# Fitting a minibinder to UreE

How do you hold on to a surface that mixes positive charge with grease? This site on the urease accessory protein UreE, from Bacilli, sets arginine and lysine beside hydrophobic side chains and exposed backbone. A binder must cover the nonpolar parts while compensating any polar group it takes out of water.

The target sequence is: MIIEEIQGNIANLTAEEKSKHIEKVYLENSDLVKRIQRVTTDHGTELGIRLRQPIDLQYGDILYQDETNMIVVDVNSEDLLVIQPRTLQEMGDIAHQLGNRHLPAQFTETEMLVQYDYLVEDLLKTLGIPYSHEDRKVNKAFRHIGHSHD

The starting minibinder, 65 residues long, is: NEEEEEEMEYILNQMLDEIWAEMEKKGLLDEYLDFYENYFEKFMFGMPPKKLKKLIEDFYKKYLQ

In silico complex, binder last:
């Protein structure tokens, strides 16, 4: 079976719409940016992915659905530094410093997320900025800042 | 080996994305999408990653050189 487009995302479905049998495709963060890949669901179903649009996969993307079944993207947990600045000034400072190092980052309302790096952890300890070292599912791909074609 | 092939697959997808953006800028996206479908068929048929890379490089030379 070949998947050419994303049918939607489970975040936009009602509870009734989600009542189907769900198969999961578990992807690594680095797989979310692959528009051509071969994947296998947690039920052993093999799929070819060939996206015809310049989009990334993300958590909850619907690859396939019919009356009784749905195949949905899930993600494996990432080893993260979850940075918890206490002030906007702390957030601005750490974001600027890590941005100067070209580190990919994502943000929630209160957190800055980066993939684990020993040197980043040492920097956070030196600056006294609160953080945690966590395994967490990240819904979207980390993309490097400074790739020329963006 | 498997690890080398996974790393190559990531690289090949990045190359395709870069060419996609360049072909779009040139107004040649339809030509790229024809290549993209043909590439996918060879990928699914099991063409080795080194040969797939050659296909991408040949397309690049033809259109973007």
């Amino acid at each position: 079976m070949i998947i050419e487009e994303i049918q939607g995302n489970i975040a936009n479905l009602t509870a009734e719409e989600k009542s189907k049998h769900i198969e999961k495709v578990y992807l690594e963060n680095s797989d979310l940016v692959k528009r051509i890949q071969r994947v296998t669901t947690d039920h052993g179903t093999e799929l070819g992915i060939r996206l015809r649009q310049p989009i990334d996969l993300q958590y909850g993307d619907i690859l396939y659905q019919d009356e009784t079944n749905m195949i949905v993207v899930d993600v494996n947990s990432e080893d993260l530094l979850v940075i918890q600045p206490r002030t906007l000034q702390e957030m601005g400072d750490i974001a600027h410093q890590l941005g100067n190092r070209h580190l990919p980052a994502q943000f929630t309302e209160t957190e800055m997320l980066v993939q684990y790096d020993y040197l980043v952890e040492d920097l956070l300890k030196t600056l006294g900025i609160p953080y945690s070292h966590e395994d967490r599912k990240v819904n979207k791909a980390f993309r490097h800042i400074g790739h020329s074609h963006d | 080996n498997e690890e080398e092939e996974e790393e190559m697959e990531y690289i090949l997808n990045q190359m395709l994305d870069e060419i996609w953006a360049e072909m779009e800028k040139k107004g040649l996206l339809d030509e790229y999408l024809d290549f993209y479908e043909n590439y996918f068929e060879k990928f699914m048929f099991g063409m080795p990653p080194k040969k797939l890379k050659k296909l991408i490089e040949d397309f690049y030379k033809k259109y973007l050189q």

All structures and effects on binding here come from computational prediction, and none is measured. Each design is built on the best so far, called the template, and compared with it.

## W20Y and L33K

What happens when we combine W20Y in helix 1 with L33K in helix 2? The pair is predicted to destabilize the complex. Binder W20 lies against target loop residues R52, Q53 and P54, while binder L33 has no lasting contact. Tyrosine may cover that loop less well, but the variant has no reliable placement to inspect.

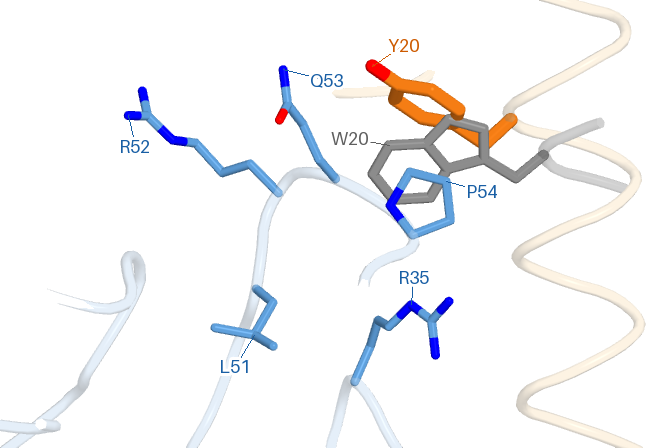
W20Y near target R35, R52, Q53 and P54, with the old side chain gray, the new one orange and target residues blue. Only one of the repeated predictions is pictured each time, with dashes for its possible hydrogen bonds; the discussion ignores those that don't recur across predictions.

## E9G and M44E

How does the binder respond to E9G with M44E? It is expected to be a weaker binder. In the template, E9 forms a salt bridge with target K34, and M44 rests against target R38 and G48. Glycine removes a charge partner and glutamate replaces a nonpolar contact. Either could matter, and the new geometry is uncertain.

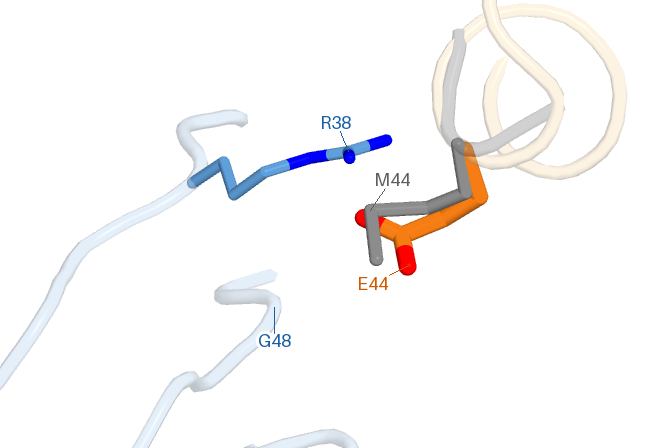
M44E overlaid on the template's pose, beside target R38 and G48.

## N13E and Y39E

What about adding an acid to each helix, with N13E and Y39E? The predicted effect is strongly negative. Binder N13 hydrogen bonds to the backbone of target R35 and I36, and binder Y39 leans on that same isoleucine. No dependable arrangement emerges for the variant. A basic target, it seems, need not welcome acids everywhere.

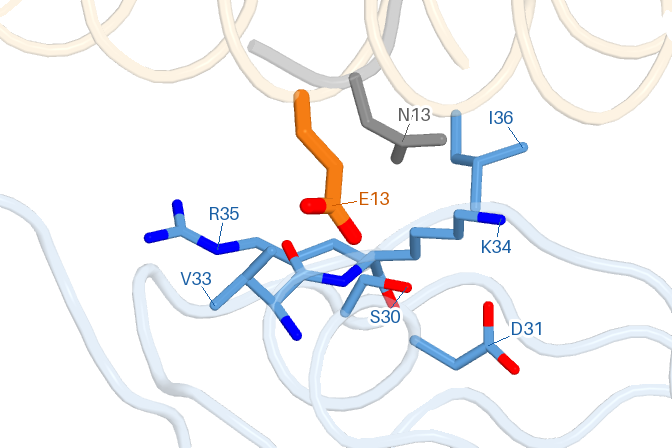
N13E superimposed on the template's pose, near target K34, R35 and I36.

## N13D and F43G

Where do N13D and F43G take us? Together they are predicted to destabilize the complex greatly. Aspartate lacks the amide donor that N13 can offer the target backbone, and glycine removes the ring covering target I36, Q37 and R38. Glycine may also loosen helix 2. With the binder's placement unresolved, these remain inferences.

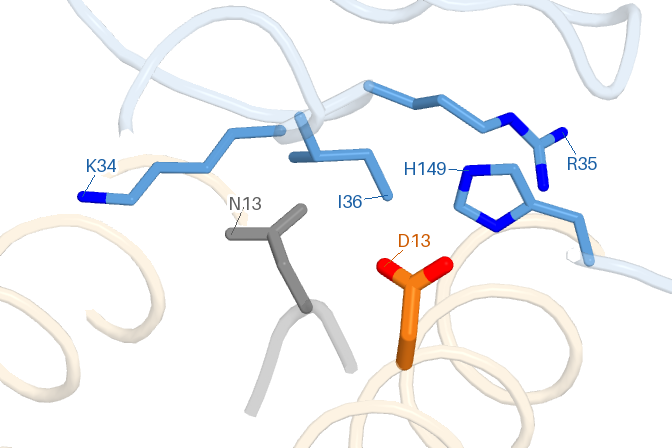
N13D with target K34, R35, I36 and H149.

## E18D and F45G

What do you expect from E18D in helix 1 and F45G in helix 2? This design is expected to be a much stronger binder, and it becomes the template. Neither position touches the target steadily, before or after, and binder F40 even loses its contact with target I49. The contacts do not explain the gain, and neither swap can take the credit alone.

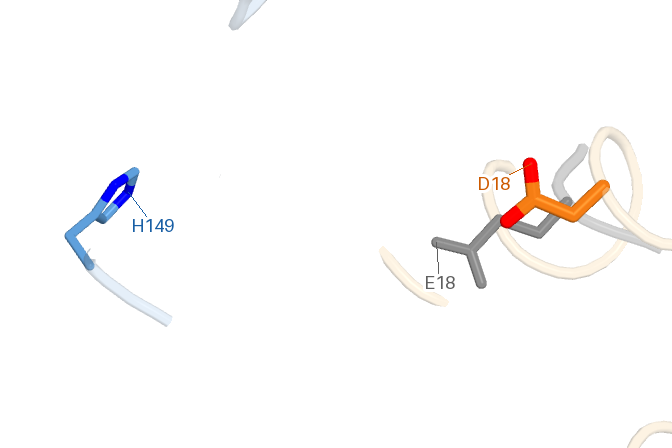
E18D shown with target H149.

## D17P and F40Q

How do D17P and F40Q fare on this template? Their predicted effect is strongly negative. Binder D17 pairs with target R35, while binder F40 nestles among target I2, I36, G48 and R50. Proline removes the charge and may distort helix 1, and glutamine offers a polar amide to a largely nonpolar patch. The variant cannot be positioned with confidence.

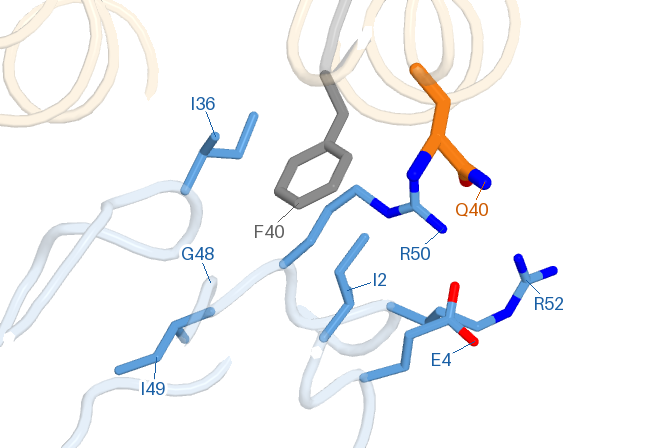
F40Q among target I2, I36, G48, I49 and R50.

## D17M and W20S

Suppose both swaps fall in helix 1, as D17M and W20S do? We expect a far weaker binder. Methionine cannot replace the salt bridge to target R35, and serine is too small to span target R52, Q53 and P54 as tryptophan does. The grip on this loop probably suffers, although the new contacts cannot be assigned.

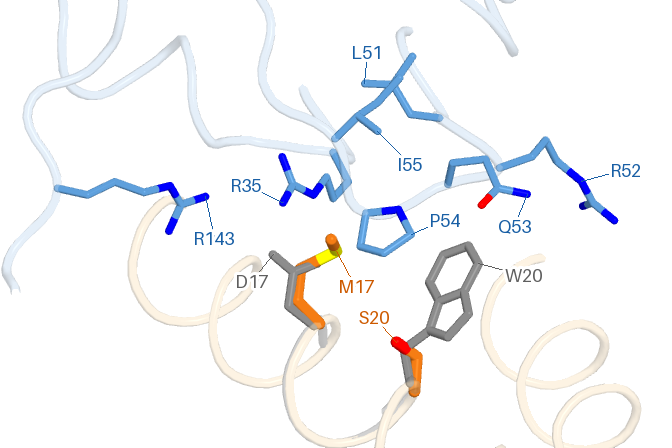
D17M and W20S laid over the template's pose, near target R35, R52, Q53 and P54.

## F40Y and F43E

What follows from changing neighboring rings on helix 2, with F40Y and F43E? The swaps are predicted to destabilize the complex severely. Both phenylalanines meet target I36, and F43 also covers target Q37 and R38. Burying a hydroxyl and a carboxylate there may be costly, but no trustworthy structure shows where they go.

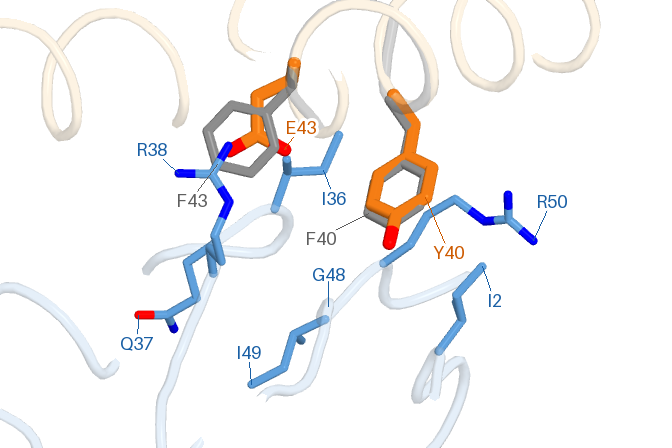
F40Y and F43E on the template's pose, with target I2, I36, Q37, R38 and R50.

## N13E and F40Y

And if N13E accompanies F40Y? A much weaker binder is expected. Binder F43 stays this time, but the side chain facing the backbone of target R35 and I36 grows longer and charged, while the ring beside target I2 and G48 gains a hydroxyl. The binding mode is uncertain, and either swap could be responsible.

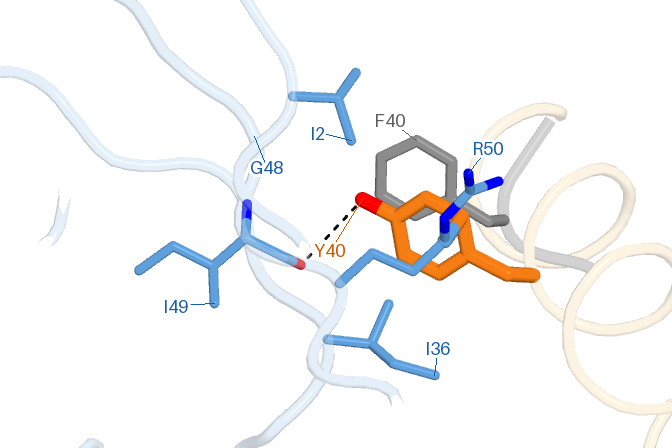
F40Y beside target I2, I36, G48, I49 and R50.

## Y10F and F40Q

Which way does Y10F with F40Q move the binder? The predicted effect is large and negative. Binder Y10 touches target V33 and keeps its ring in the swap, whereas F40 gives up the ring that covers target I2 and I36. That makes F40Q the likelier cause, though nothing isolates it and the variant finds no convincing fit.

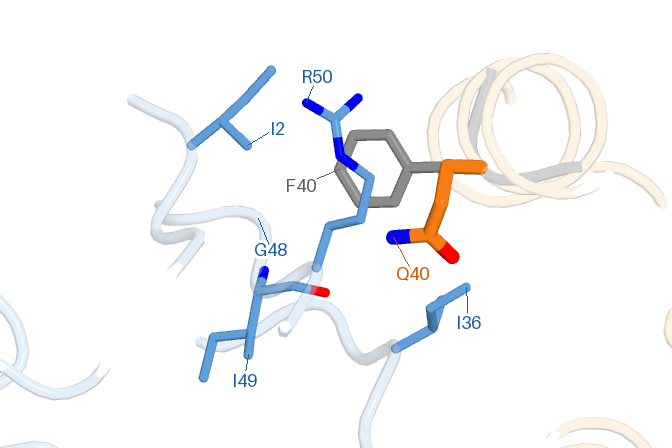
F40Q overlaid on the template's pose, near target I2, I36, G48 and R50.

## W20Q and F40E

What if polar side chains replace aromatic ones, through W20Q and F40E? This is predicted to destabilize the complex greatly. The template's W20 covers the target loop around P54, and its F40 covers the strands around target I36 and G48. The new geometry is unresolved, but having target R50 near the added acid apparently does not repay the lost rings.

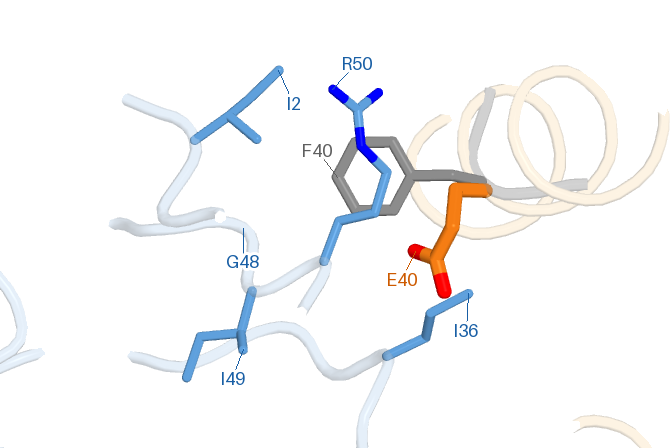
F40E placed on the template's pose, among target I2, I36, G48 and R50.

## L33S and Y39R

How does helix 2 take L33S and Y39R? The design is expected to be a far weaker binder. In this template L33 only grazes target R52, and Y39 sits against target I36. Arginine may be repelled by the basic surface, and serine may support the helix less well. Neither idea can be checked without a reliable placement.

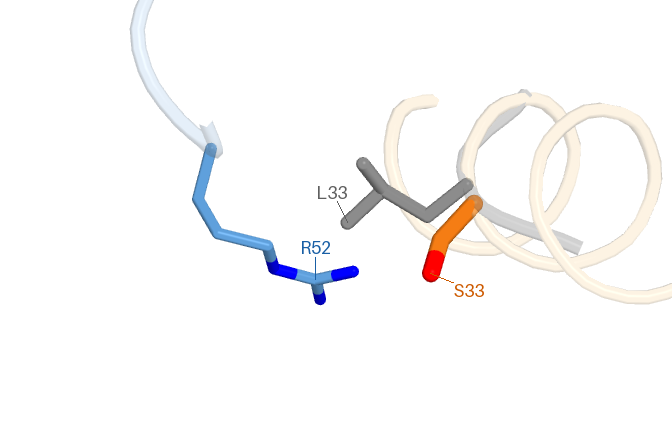
L33S superimposed on the template's pose, beside target R52.

## N1D and Y10F

What comes of N1D at the binder's tip and Y10F in helix 1? The predicted effect is negative. Position 1 has no steady target partner in either form, and F10 touches target V33 just as Y10 does. The contacts leave this loss unexplained.

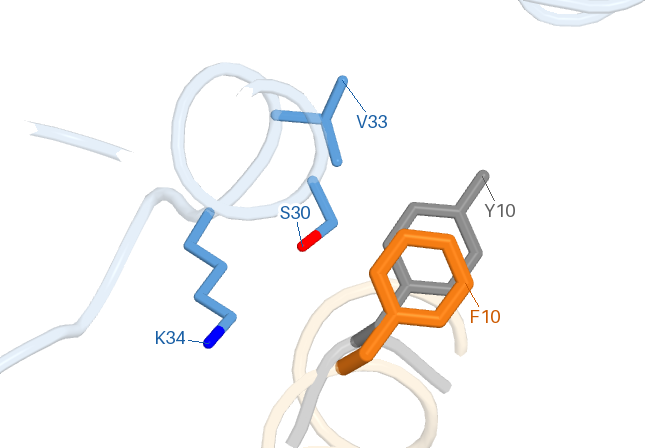
Y10F with target S30, V33 and K34.

## Y36D and F43I

What is the balance for Y36D with F43I? The pair is predicted to destabilize the complex substantially. Binder Y36 lies against target I36, R50 and L51 and hydrogen bonds to the L51 backbone. D36 trades all this for salt bridges with target R35 and R50. Binder I43 still reaches target I36 and Q37, but loses the packing and backbone hydrogen bond to target R38.

Helix 1 changes too. Binder Y10 gains a hydrogen bond to the backbone of target F142, but binder N13 loses its backbone bonds, and binder D17 comes close to the like charge of target D56. These disturbances plausibly outweigh the new salt bridges.

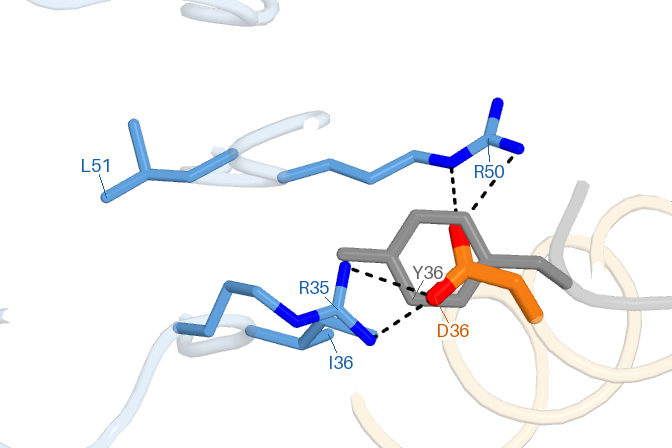
Y36D near target R35, I36, R50 and L51.

## Y36E and E37D

What would you predict for Y36E with E37D? These swaps are predicted to stabilize the complex, and both enter the template. Binder E36 gives up tyrosine's contacts with target L51, but forms salt bridges with target R35 and R50 while still lying against I36 and R50. Binder D37 keeps the bridge to target R52 and adds R50. Target R35 now rests against binder W20 in place of D17, though it still pairs with the latter's charge.

Glutamate's extra methylene may let position 36 combine charge pairing with packing that aspartate misses. Still, the companion swaps differ, so that comparison cannot assign the credit.

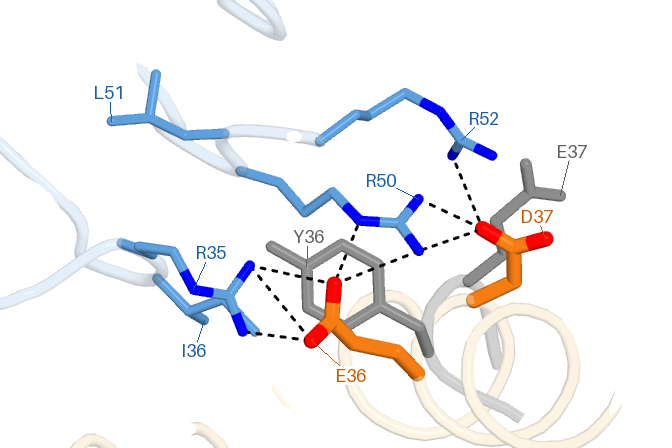
Y36E and E37D with target R35, I36, R50, L51 and R52.

## N13V and D17Y

How does a more hydrophobic helix 1 behave, with N13V and D17Y? It is expected to make a much weaker binder. V13 still touches target K34, but its side chain cannot hydrogen bond to the backbone of R35 and I36. Binder Y17 loses the salt bridge to target R35 and a hydrogen bond to target H149. Instead it leans on target R35 and P54 and hydrogen bonds to D56 and the backbone of V33 and I55. Binder F40 also slips off target G48. The new contacts appear to be poor substitutes for the old.

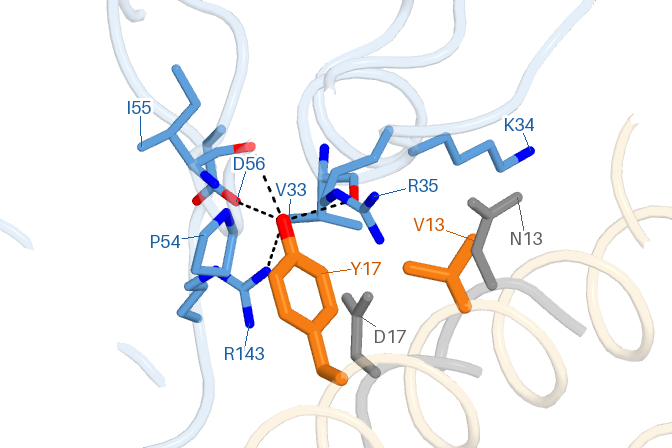
N13V and D17Y among target V33, K34, R35, P54, I55 and D56.

## E9M and E36A

What happens when E9M and E36A take an acid from each helix? The predicted effect is strongly negative. Binder M9 no longer holds target K34, and binder A36 merely brushes target I36 and R50, with the bridges to R35 and R50 gone. Both positions lose charge pairing and packing together, which probably accounts for the drop.

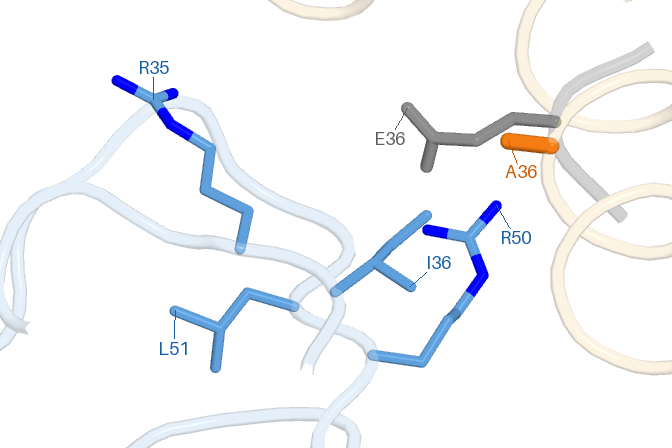
E36A beside target R35, I36, R50 and L51.

## N13E and M44Q

Where does N13E lead when paired with M44Q? The design is expected to be a far weaker binder. Here E13 keeps asparagine's contacts, including hydrogen bonds to the backbone of target R35 and I36, so we cannot blame their loss. Binder Q44 only skims target I2, R38 and G48, where methionine sits snugly against R38 and G48, and binder F40 loses G48 as well. Looser packing is a plausible cause, though a charge at position 13 may carry its own cost.

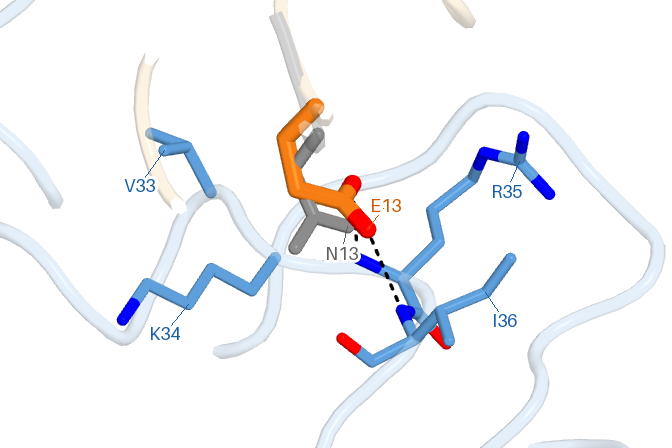
N13E with target V33, K34, R35 and I36.

## E18D, Y36E, E37D and F45G together

The best design carries these four swaps and is expected to be a much stronger binder than the start, with a confidently predicted interface.

Its sequence is: NEEEEEEMEYILNQMLDDIWAEMEKKGLLDEYLDFEDNYFEKFMGGMPPKKLKKLIEDFYKKYLQ

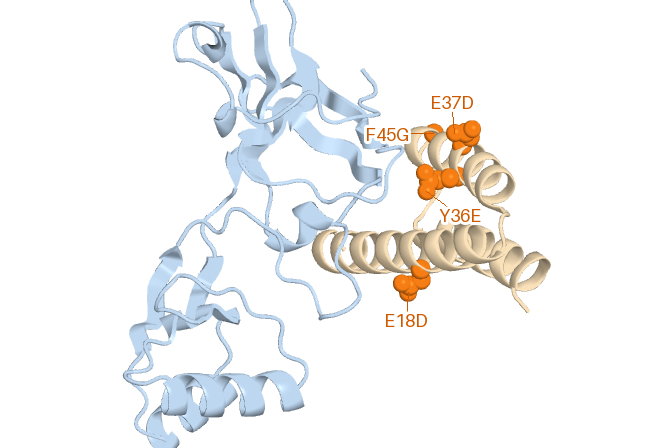
The whole final complex, with the target pale blue, the binder pale orange and the side chains changed by E18D, Y36E, E37D and F45G as orange spheres.

So what does UreE want from a binder? The predictions favor acids placed where they can reach its basic side chains: binder E9 for target K34, D17 for R35, E36 for R35 and R50, and D37 for R50 and R52. They favor the small neutral amide of binder N13 against the target backbone, with the rings of binder Y10 by target V33 and binder W20 across the target loop at R52 to P54. Over the target strands around I36 and G48, they favor the aromatic and nonpolar bulk of binder Y39, F40, F43 and M44. Binder D18 and G45 are favored as a pair, for reasons the contacts do not reveal.

The predictions argue against shrinking those nonpolar side chains or making them polar, replacing N13, or removing the paired acids. Because every design changes two positions, each single-residue preference is an inference, but the favored pattern is charge at the target's charged groups and close nonpolar cover between them.